# Mutating a nanobody against nitrogen regulatory protein PII

The target was nitrogen regulatory protein PII from Cyanophyceae.

Target sequence: MLQPVKKVEIIVSYLEVPAVLKILKKNSIRGYTVINNVSGSGEHGYSGDDLITNSYIMIICTDLEMAEKLSNAMQPLLKKLGGIFIITDAQWIAH

Starting nanobody, numbered sequentially along the chain: QVQLQESGGGLEQPGGSLRLSCATSGVSRNILRLGWYRQAPGKQRELVATFLGLYYPDYADFVEGRFTISRDNAKNTVYLQMNGLRPEDTAVYYCHAEVFRARTGREYDYWGQGTQVTVSS

Computed backbone of the complex, before any changes:
Amino acid sequence: MLQPVKKVEIIVSYLEVPAVLKILKKNSIRGYTVINNVSGSGEHGYSGDDLITNSYIMIICTDLEMAEKLSNAMQPLLKKLGGIFIITDAQWIAH
Amino acid sequence: QVQLQESGGGLEQPGGSLRLSCATSGVSRNILRLGWYRQAPGKQRELVATFLGLYYPDYADFVEGRFTISRDNAKNTVYLQMNGLRPEDTAVYYCHAEVFRARTGREYDYWGQGTQVTVSS
């Protein structure tokens, strides 16, 4: 059965993943997916060191309230360091 | 070579304050964690406070708002401001860094020699 959810996608430097994961834990978010070694183009991510890449983090939130709580918690980090945080509507297979 | 040098430990009264410093050298911008652990006699080394990445501070629950971690990136130094000291804060305090090395694709832990903090009863 398909159920509506919110998909949250975060892109930050690999070095900031520990901070993001701590924010998830503090907000009682237990499920997420991390893909490291992500390449891309933007104004952030590289400081002149080779091979420091970005990471992609995907979280499924059961409702908008949860996604907005996470957005508020992430905003200070994103303001200082840049990165991407987006919320999209999705459906997932409930089981 | 990575070196971490602590300073600022000493003897203090309950309720007093100390500021620990850790000068870092040989560490690039590839830091995953930078902060402080402590070890009391007969106990395991435990996290006190650390930066996750560049700016996000993480504190152990026992800190209860009494300690503040900060850093001066121009001086490559991380600080621990310790207020409201208690006898149970007596321990050796270690500076710790976790560094990612792109050449190996691995994380490496580095530790200072430690600085003694003693809070009298």
């Amino acid at each position: 059965m398909l159920q509506p959810v919110k998909k949250v996608e975060i892109i930050v430097s690999y070095l900031e993943v520990p901070a993001v994961l701590k924010i998830l834990k503090k907000n009682s978010i237990r499920g997420y997916t991390v893909i490291n070694n992500v390449s891309g183009s933007g104004e952030h991510g590289y400081s002149g060191d080779d091979l420091i890449t970005n990471s992609y983090i995907m979280i499924i939130c059961t409702d908008l309230e949860m996604a907005e709580k996470l957005s508020n918690a992430m905003q200070p980090l994103l303001k200082k360091l840049g990165g991407i945080f987006i919320i999209t509507d999705a459906q997932w297979i409930a089981h | 070579q990575v070196q971490l040098q602590e300073s600022g430990g000493g003897l203090e009264q309950p309720g007093g304050s100390l500021r620990l410093s850790c000068a870092t050298s040989g560490v690039s911008r590839n830091i995953l964690r930078l902060g402080w652990y402590r070890q009391a006699p007969g106990k395991q080394r435990e996290l006190v406070a650390t930066f996750l990445g560049l700016y996000y501070p993480d504190y152990a629950d026992f800190v209860e708002g009494r300690f503040t971690i900060s850093r001066d990136n121009a001086k490559n130094t991380v600080y621990l401001q310790m207020n409201g000291l208690r006898p149970e804060d007596t321990a050796v305090y270690y500076c710790h860094a976790e560094v990612f090395r792109a050449r190996t694709g691995r994380e490496y832990d580095y530790w200072g020699q430690g600085t003694q903090v003693t809070v009298s009863s």

All structures and outcomes here were computed, not measured, and real binding may differ.

1. Mutating the nanobody's Tyr56 to Phe, in the CDR2 loop, gave a predicted loss. Either ring rested against Ala19, Lys22 and Ile23 on a target helix, but elsewhere the nanobody's Asn30 lost touch with target Ile52. Phe lacks only the hydroxyl of Tyr, so that polar tip seemed to matter, although it had no steady hydrogen bond to the target here. The starting sequence remained the working design.

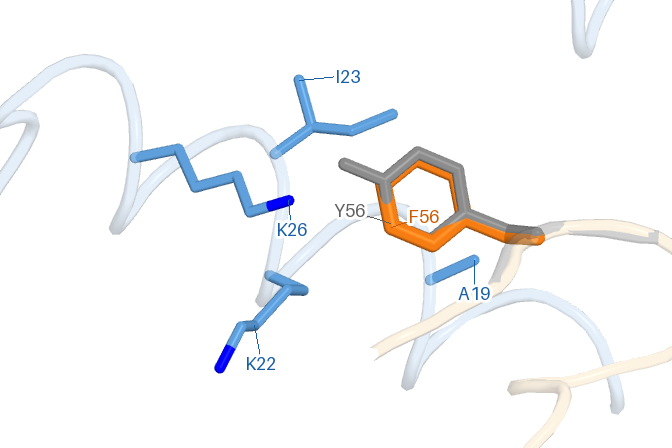
Tyr56 to Phe beside target Ala19, Lys22, Ile23 and Lys26, with the old side chain gray, the new one orange and target residues blue. Throughout, dashed lines are the polar contacts of just the one model drawn; a bond that most other predictions lack is treated as absent in the text.

2. Val99 to Ile, in CDR3, left the prediction about level and was not kept. Neither side chain had a lasting contact with the target, which probably made the extra carbon irrelevant. The nanobody's Asn30 again parted from target Ile52, suggesting that this contact alone did not explain the loss in step 1.

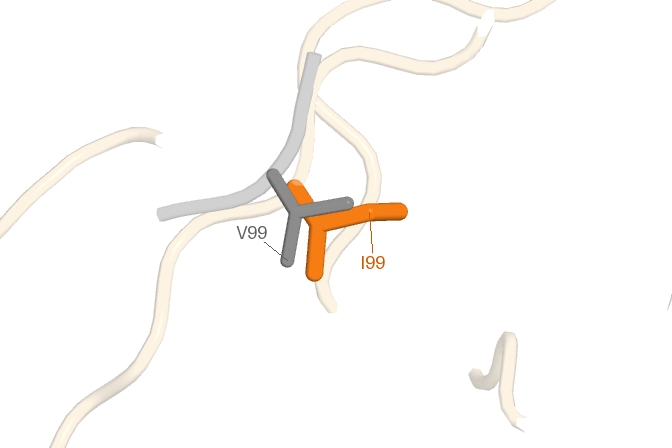
Val99 to Ile, with no target residue near enough to be drawn.

3. With Tyr55 to Phe, in CDR2, the nanobody ranked about the same. Tyr lay against target Lys80 and Leu81. Phe kept those neighbors and reached target Leu77, while the nanobody's Leu54 picked up target Leu81. The hydroxyl appeared dispensable at this position, but the added hydrophobic contact brought no net benefit, and Tyr55 stayed.

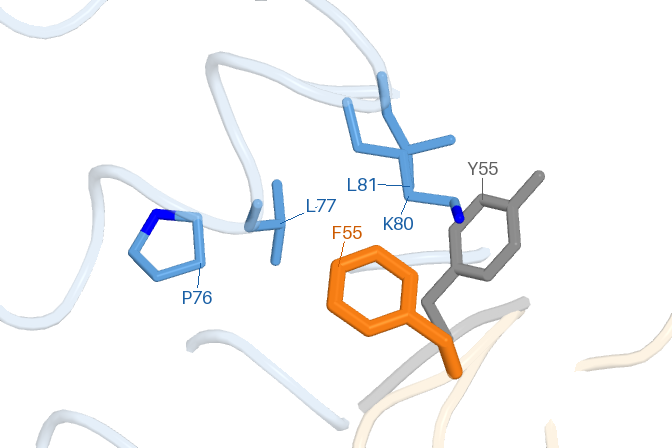
Tyr55 to Phe with target Pro76, Leu77, Lys80 and Leu81.

4. This step combined Arg29 to Tyr, Tyr56 to Trp, Ala102 to Ile and Glu107 to Met, across all three CDRs, and came out far behind in the prediction. In the working design, Arg29 grazed target Leu15, Tyr56 lay on the helix, Ala102 met target Leu51 and Glu107 hydrogen-bonded to target Tyr14. The variant could not be placed reliably on the target and was dropped, with no way to assign blame from this step alone.

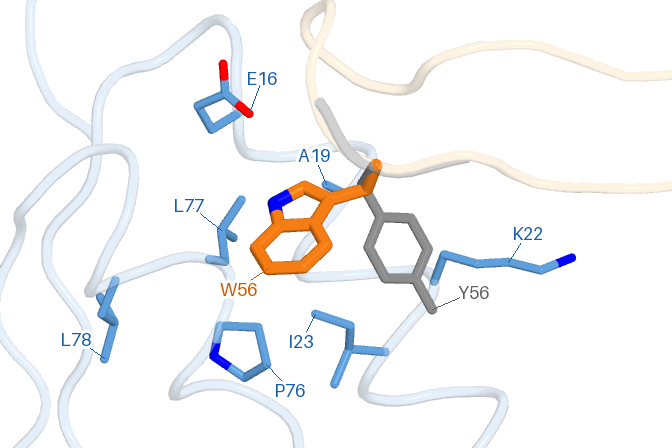
Tyr56 to Trp, overlaid on the earlier design's pose, among target residues including Ala19, Lys22, Ile23 and Leu77.

5. Tyr56 to Trp on its own produced a large predicted loss. Where Tyr had fitted against target Ala19, Lys22 and Ile23, Trp left no dependable binding arrangement, perhaps because its double ring was too bulky for that surface. This mutation was therefore enough to cause a loss like that of step 4, though the other three were not shown to be harmless. Tyr56 was retained.

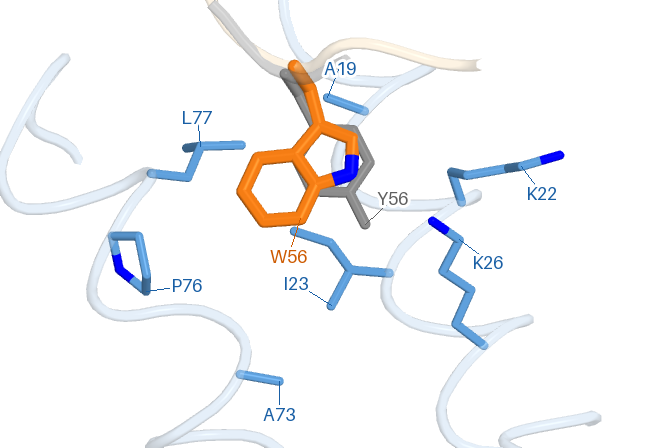
Tyr56 to Trp near target residues including Ala19, Lys22, Ile23 and Lys26.

6. Two CDR3 mutations, Arg106 to Lys and Glu107 to Asn, came out ahead in the prediction. Position 106 made no consistent target contact in either form, and Asn107 preserved the hydrogen bond that Glu had made with target Tyr14. A tyrosine hydroxyl does not need a charged partner, so a shorter, neutral amide could serve. The contacts did not reveal which mutation helped, and both entered the working design.

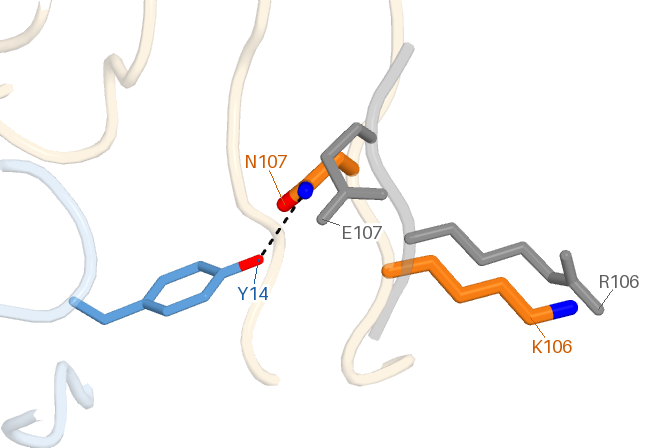
Arg106 to Lys and Glu107 to Asn, shown with target Tyr14.

7. Leu54 to Gln, Tyr55 to Asn and Asp58 to Glu in CDR2, together with Phe100 to Leu in CDR3, ranked worse. Gln54 kept the backbone hydrogen bond to target Glu16 and added contact with Leu81, and Glu58 maintained the salt bridge to target Lys22. Asn55 gained a hydrogen bond to target Lys80 but let go of Leu81. Leu100 stayed on target Tyr14 while trading Ile52 for Leu51. Giving up two broad aromatic rings may have cost more than the new contacts repaid. None of the four was kept.

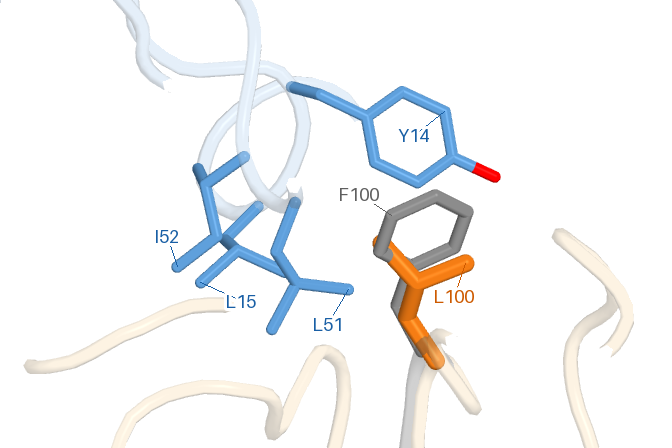
Phe100 to Leu among target Tyr14, Leu15, Leu51 and Ile52.

8. Leu32 to Ile, Leu54 to Thr, Asp58 to Trp and Arg103 to Asn were together expected to reduce affinity sharply. Beforehand, Leu32 in CDR1 had nestled among target Tyr14, Leu15 and Pro18, Leu54 had its backbone bond to target Glu16, and Asp58 paired with target Lys22. Arg103 had no regular partner. The variant yielded no trustworthy complex and was discarded. Altered branching at 32 and a bulky ring in place of the charge at 58 were plausible causes, though neither was isolated.

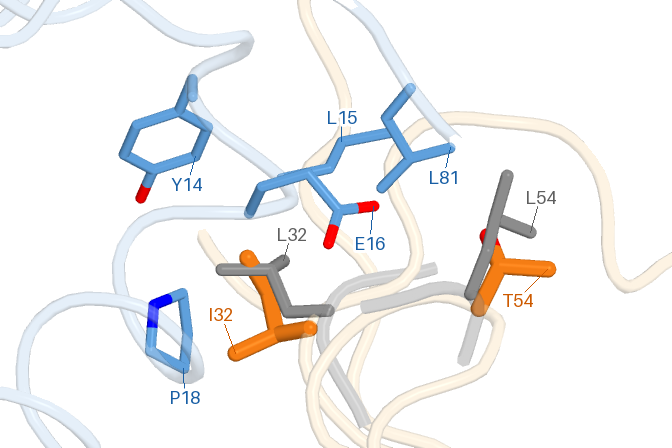
Leu32 to Ile and Leu54 to Thr, overlaid on the earlier pose, with target Tyr14, Leu15, Glu16, Pro18 and Leu81.

9. Pairing Leu32 to Met with Asp58 to Tyr led to a predicted loss. Met32 touched the same target residues as Leu had, and the nanobody's Phe100 gained contact with target Leu15. Tyr58 still leaned on target Lys22 but, being uncharged, could not form the salt bridge. That was the most visible explanation, although the more flexible Met might also have contributed. The working design was unchanged.

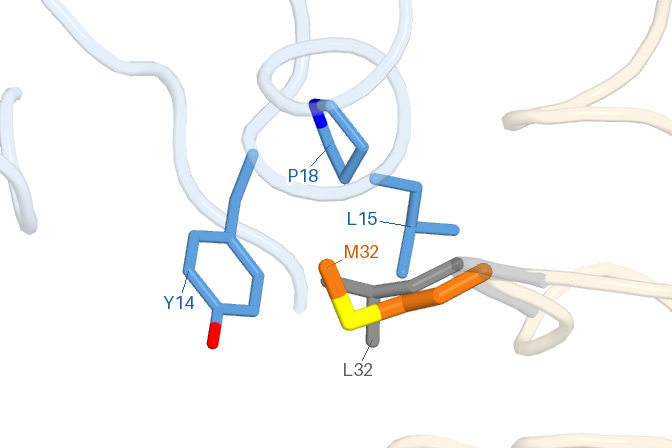
Leu32 to Met beside target Tyr14, Leu15 and Pro18.

10. A variant carrying Leu32 to Tyr, Arg33 to Gly, Leu52 to Ser and Ala102 to Lys ranked far worse. The original Leu32, Arg33 and Leu52 had converged on target Pro18, with Leu52 also covering Ala19 and Lys22, while Ala102 sat against target Leu51. The new position of the nanobody was too uncertain to read contacts from. Changing size and polarity so widely probably spoiled the fit to this largely hydrophobic surface, and the variant was set aside.

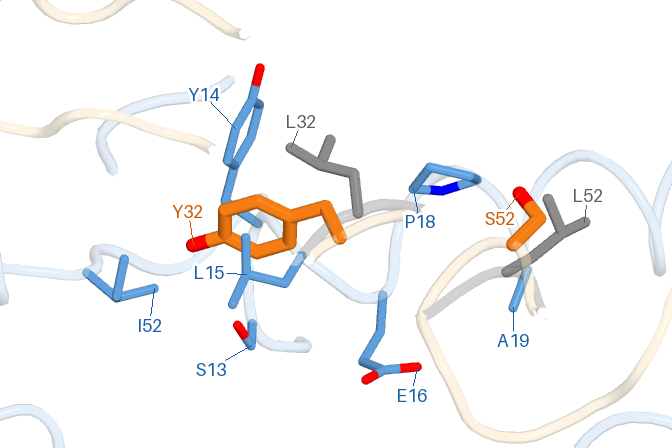
Leu32 to Tyr and Leu52 to Ser, overlaid on the earlier pose, near target residues including Tyr14, Leu15, Pro18 and Ala19.

11. Leu54 to Arg, in CDR2, was expected to enhance affinity. The backbone hydrogen bond to target Glu16 persisted, as it had with Gln, and the nanobody's Tyr56 gained a hydrogen bond to target Lys26. A positive charge near the acidic Glu16 may also have helped, although no salt bridge was seen between them. Arg54 joined the working design.

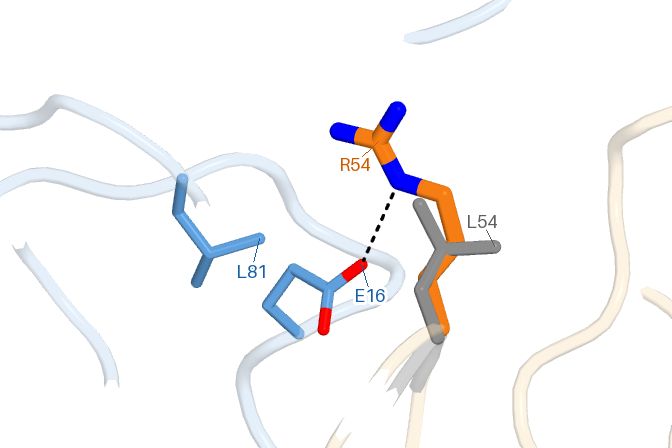
Leu54 to Arg with target Glu16 and Leu81.

12. Asn30 to Met, Leu32 to His, Tyr56 to Lys and Asn107 to Ser brought a large predicted loss and were not adopted. Asn30 had touched target Ile52, Asn107 had bonded to target Tyr14, and Leu32 and Tyr56 had covered much of the target helix from Tyr14 to Lys26. No convincing complex emerged afterward. Putting polar or charged groups at 32 and 56 was a likely problem, but the four effects could not be separated.

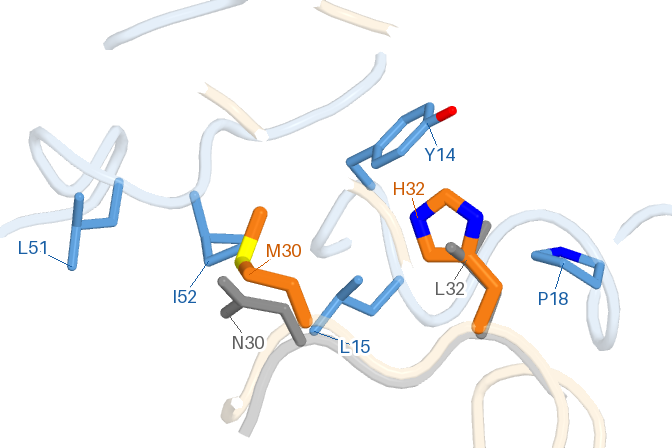
Leu32 to His and Asn30 to Met, overlaid on the earlier pose, with target Tyr14, Leu15, Pro18, Leu51 and Ile52.

13. Leu52 to Tyr and Asp58 to Met, both in CDR2, put the nanobody far behind in the prediction. Both original residues had engaged target Lys22, whose hydrocarbon stem and charged tip suit a leucine and an aspartate respectively. The variant had no well-defined placement, possibly because Tyr crowded the helix while Met removed the charge pairing. Neither mutation was carried forward.

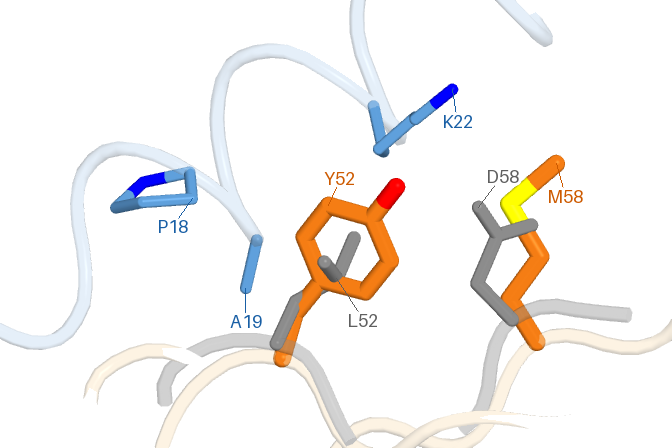
Leu52 to Tyr and Asp58 to Met beside target Pro18, Ala19 and Lys22.

14. Ser28 to Thr, Asn30 to Gly, Pro57 to Ile and Arg101 to Asn, spread over all three CDRs, gave a predicted gain. Positions 28, 57 and 101 had no stable target contact before or after, and Gly30 only brushed target Leu15 and Ile52, where Asn had rested on Ile52. Elsewhere, the nanobody's Arg29 formed a salt bridge with Asp49 in a target loop, while Arg33 left target Pro18 and Tyr56 lost its bond to target Lys26. Adding a glycine and removing a proline both free the backbone, so the loops may have settled differently, but no single mutation could be credited. All four entered the working design.

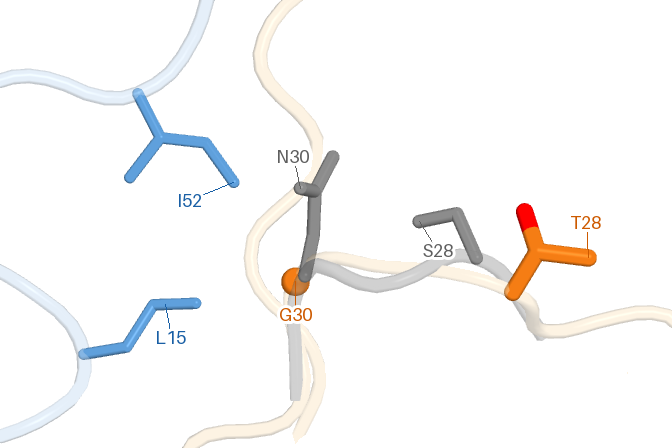
Asn30 to Gly and Ser28 to Thr, shown with target Leu15 and Ile52.

15. With Asp58 to Tyr and Phe100 to Val, the design ranked far worse. Asp58 had been paired with target Lys22 and Phe100 had lain against target Tyr14, but the variant's contacts could not be established. Tyr58 had allowed a defined complex in step 9, which cast suspicion on the small Val at 100, although the surrounding sequence also differed. The pair was dropped.

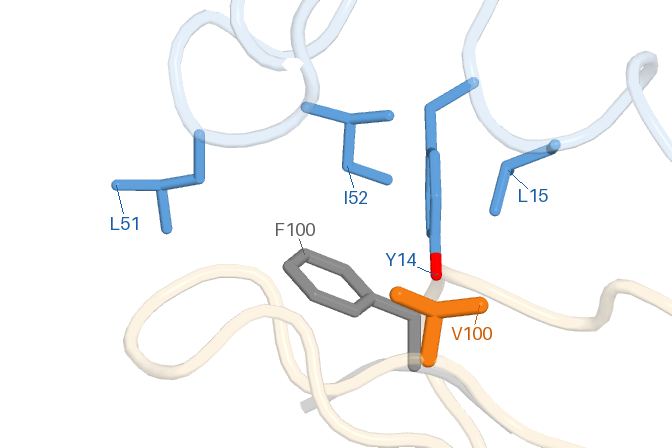
Phe100 to Val, overlaid on the earlier pose, with target Tyr14, Leu15, Leu51 and Ile52.

16. Arg29 to Phe and Tyr56 to Arg were expected to reduce affinity greatly. Phe could not replace the salt bridge from Arg29 to target Asp49, and Arg56 would bring a positive charge to where a ring had covered target Ala19, Lys22 and Ile23. Either might explain why the nanobody found no reliable orientation. The working design stood.

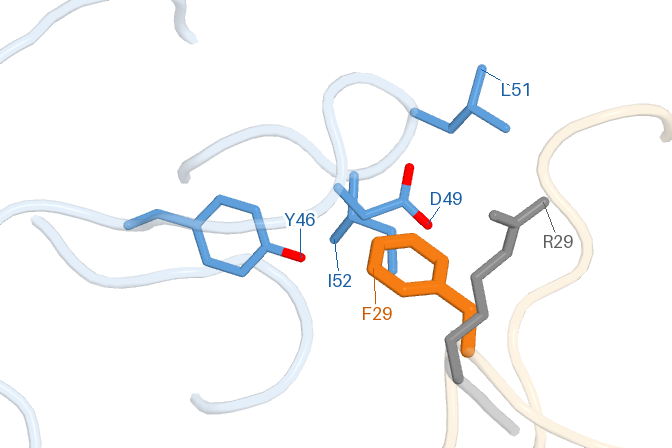
Arg29 to Phe, overlaid on the earlier pose, with target Tyr46, Asp49, Leu51 and Ile52.

17. Leu52 to Phe with Asp58 to Ser came out far behind in the prediction and was rejected. Leu52 had fitted against target Pro18, Ala19 and Lys22, next to the Asp58 salt bridge, whereas the variant gave no credible bound structure. As in step 13, a ring at 52 came with loss of the acid at 58, so crowding, a missing charge or both could have been responsible.

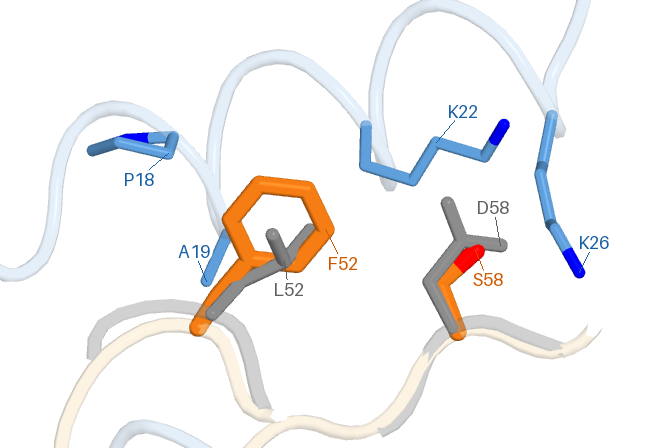
Leu52 to Phe and Asp58 to Ser near target Pro18, Ala19, Lys22 and Lys26.

The best design overall was the one from step 14, which ranked far better than the start and had a confidently predicted interface. It carried Ser28 to Thr, Asn30 to Gly, Leu54 to Arg, Pro57 to Ile, Arg101 to Asn, Arg106 to Lys and Glu107 to Asn.

Final sequence: QVQLQESGGGLEQPGGSLRLSCATSGVTRGILRLGWYRQAPGKQRELVATFLGRYYIDYADFVEGRFTISRDNAKNTVYLQMNGLRPEDTAVYYCHAEVFNARTGKNYDYWGQGTQVTVSS

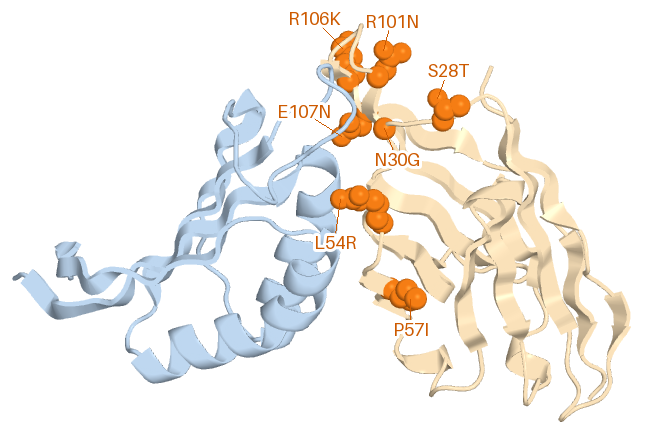
The whole final complex, with the target pale blue, the nanobody pale orange and side chains that differ from the start as orange spheres.

Against this target, the predictions favored a closely fitted hydrophobic cover for the helix around Tyr14 to Ile23. The nanobody supplied it with leucines at 32 and 52 around target Pro18, a tyrosine at 56 over target Ala19, Lys22 and Ile23, and a phenylalanine at 100 against target Tyr14. At 55, either Tyr or Phe served against target Lys80 and Leu81, and the small Ala102 met target Leu51.

Around that core, the predictions favored complementary polar groups on the nanobody: an acid at 58 for target Lys22, arginine at 29 for target Asp49, arginine at 54 near target Glu16, and a hydrogen-bonding residue such as Asn at 107 for target Tyr14. The clearest thing to avoid was replacing Tyr56, even with Phe or Trp. Every variant that changed Leu32, Leu52, Asp58 or Phe100 also fell behind, although those mutations always came with others. The predicted gains came from leaving that core intact and adjusting the loop residues around it.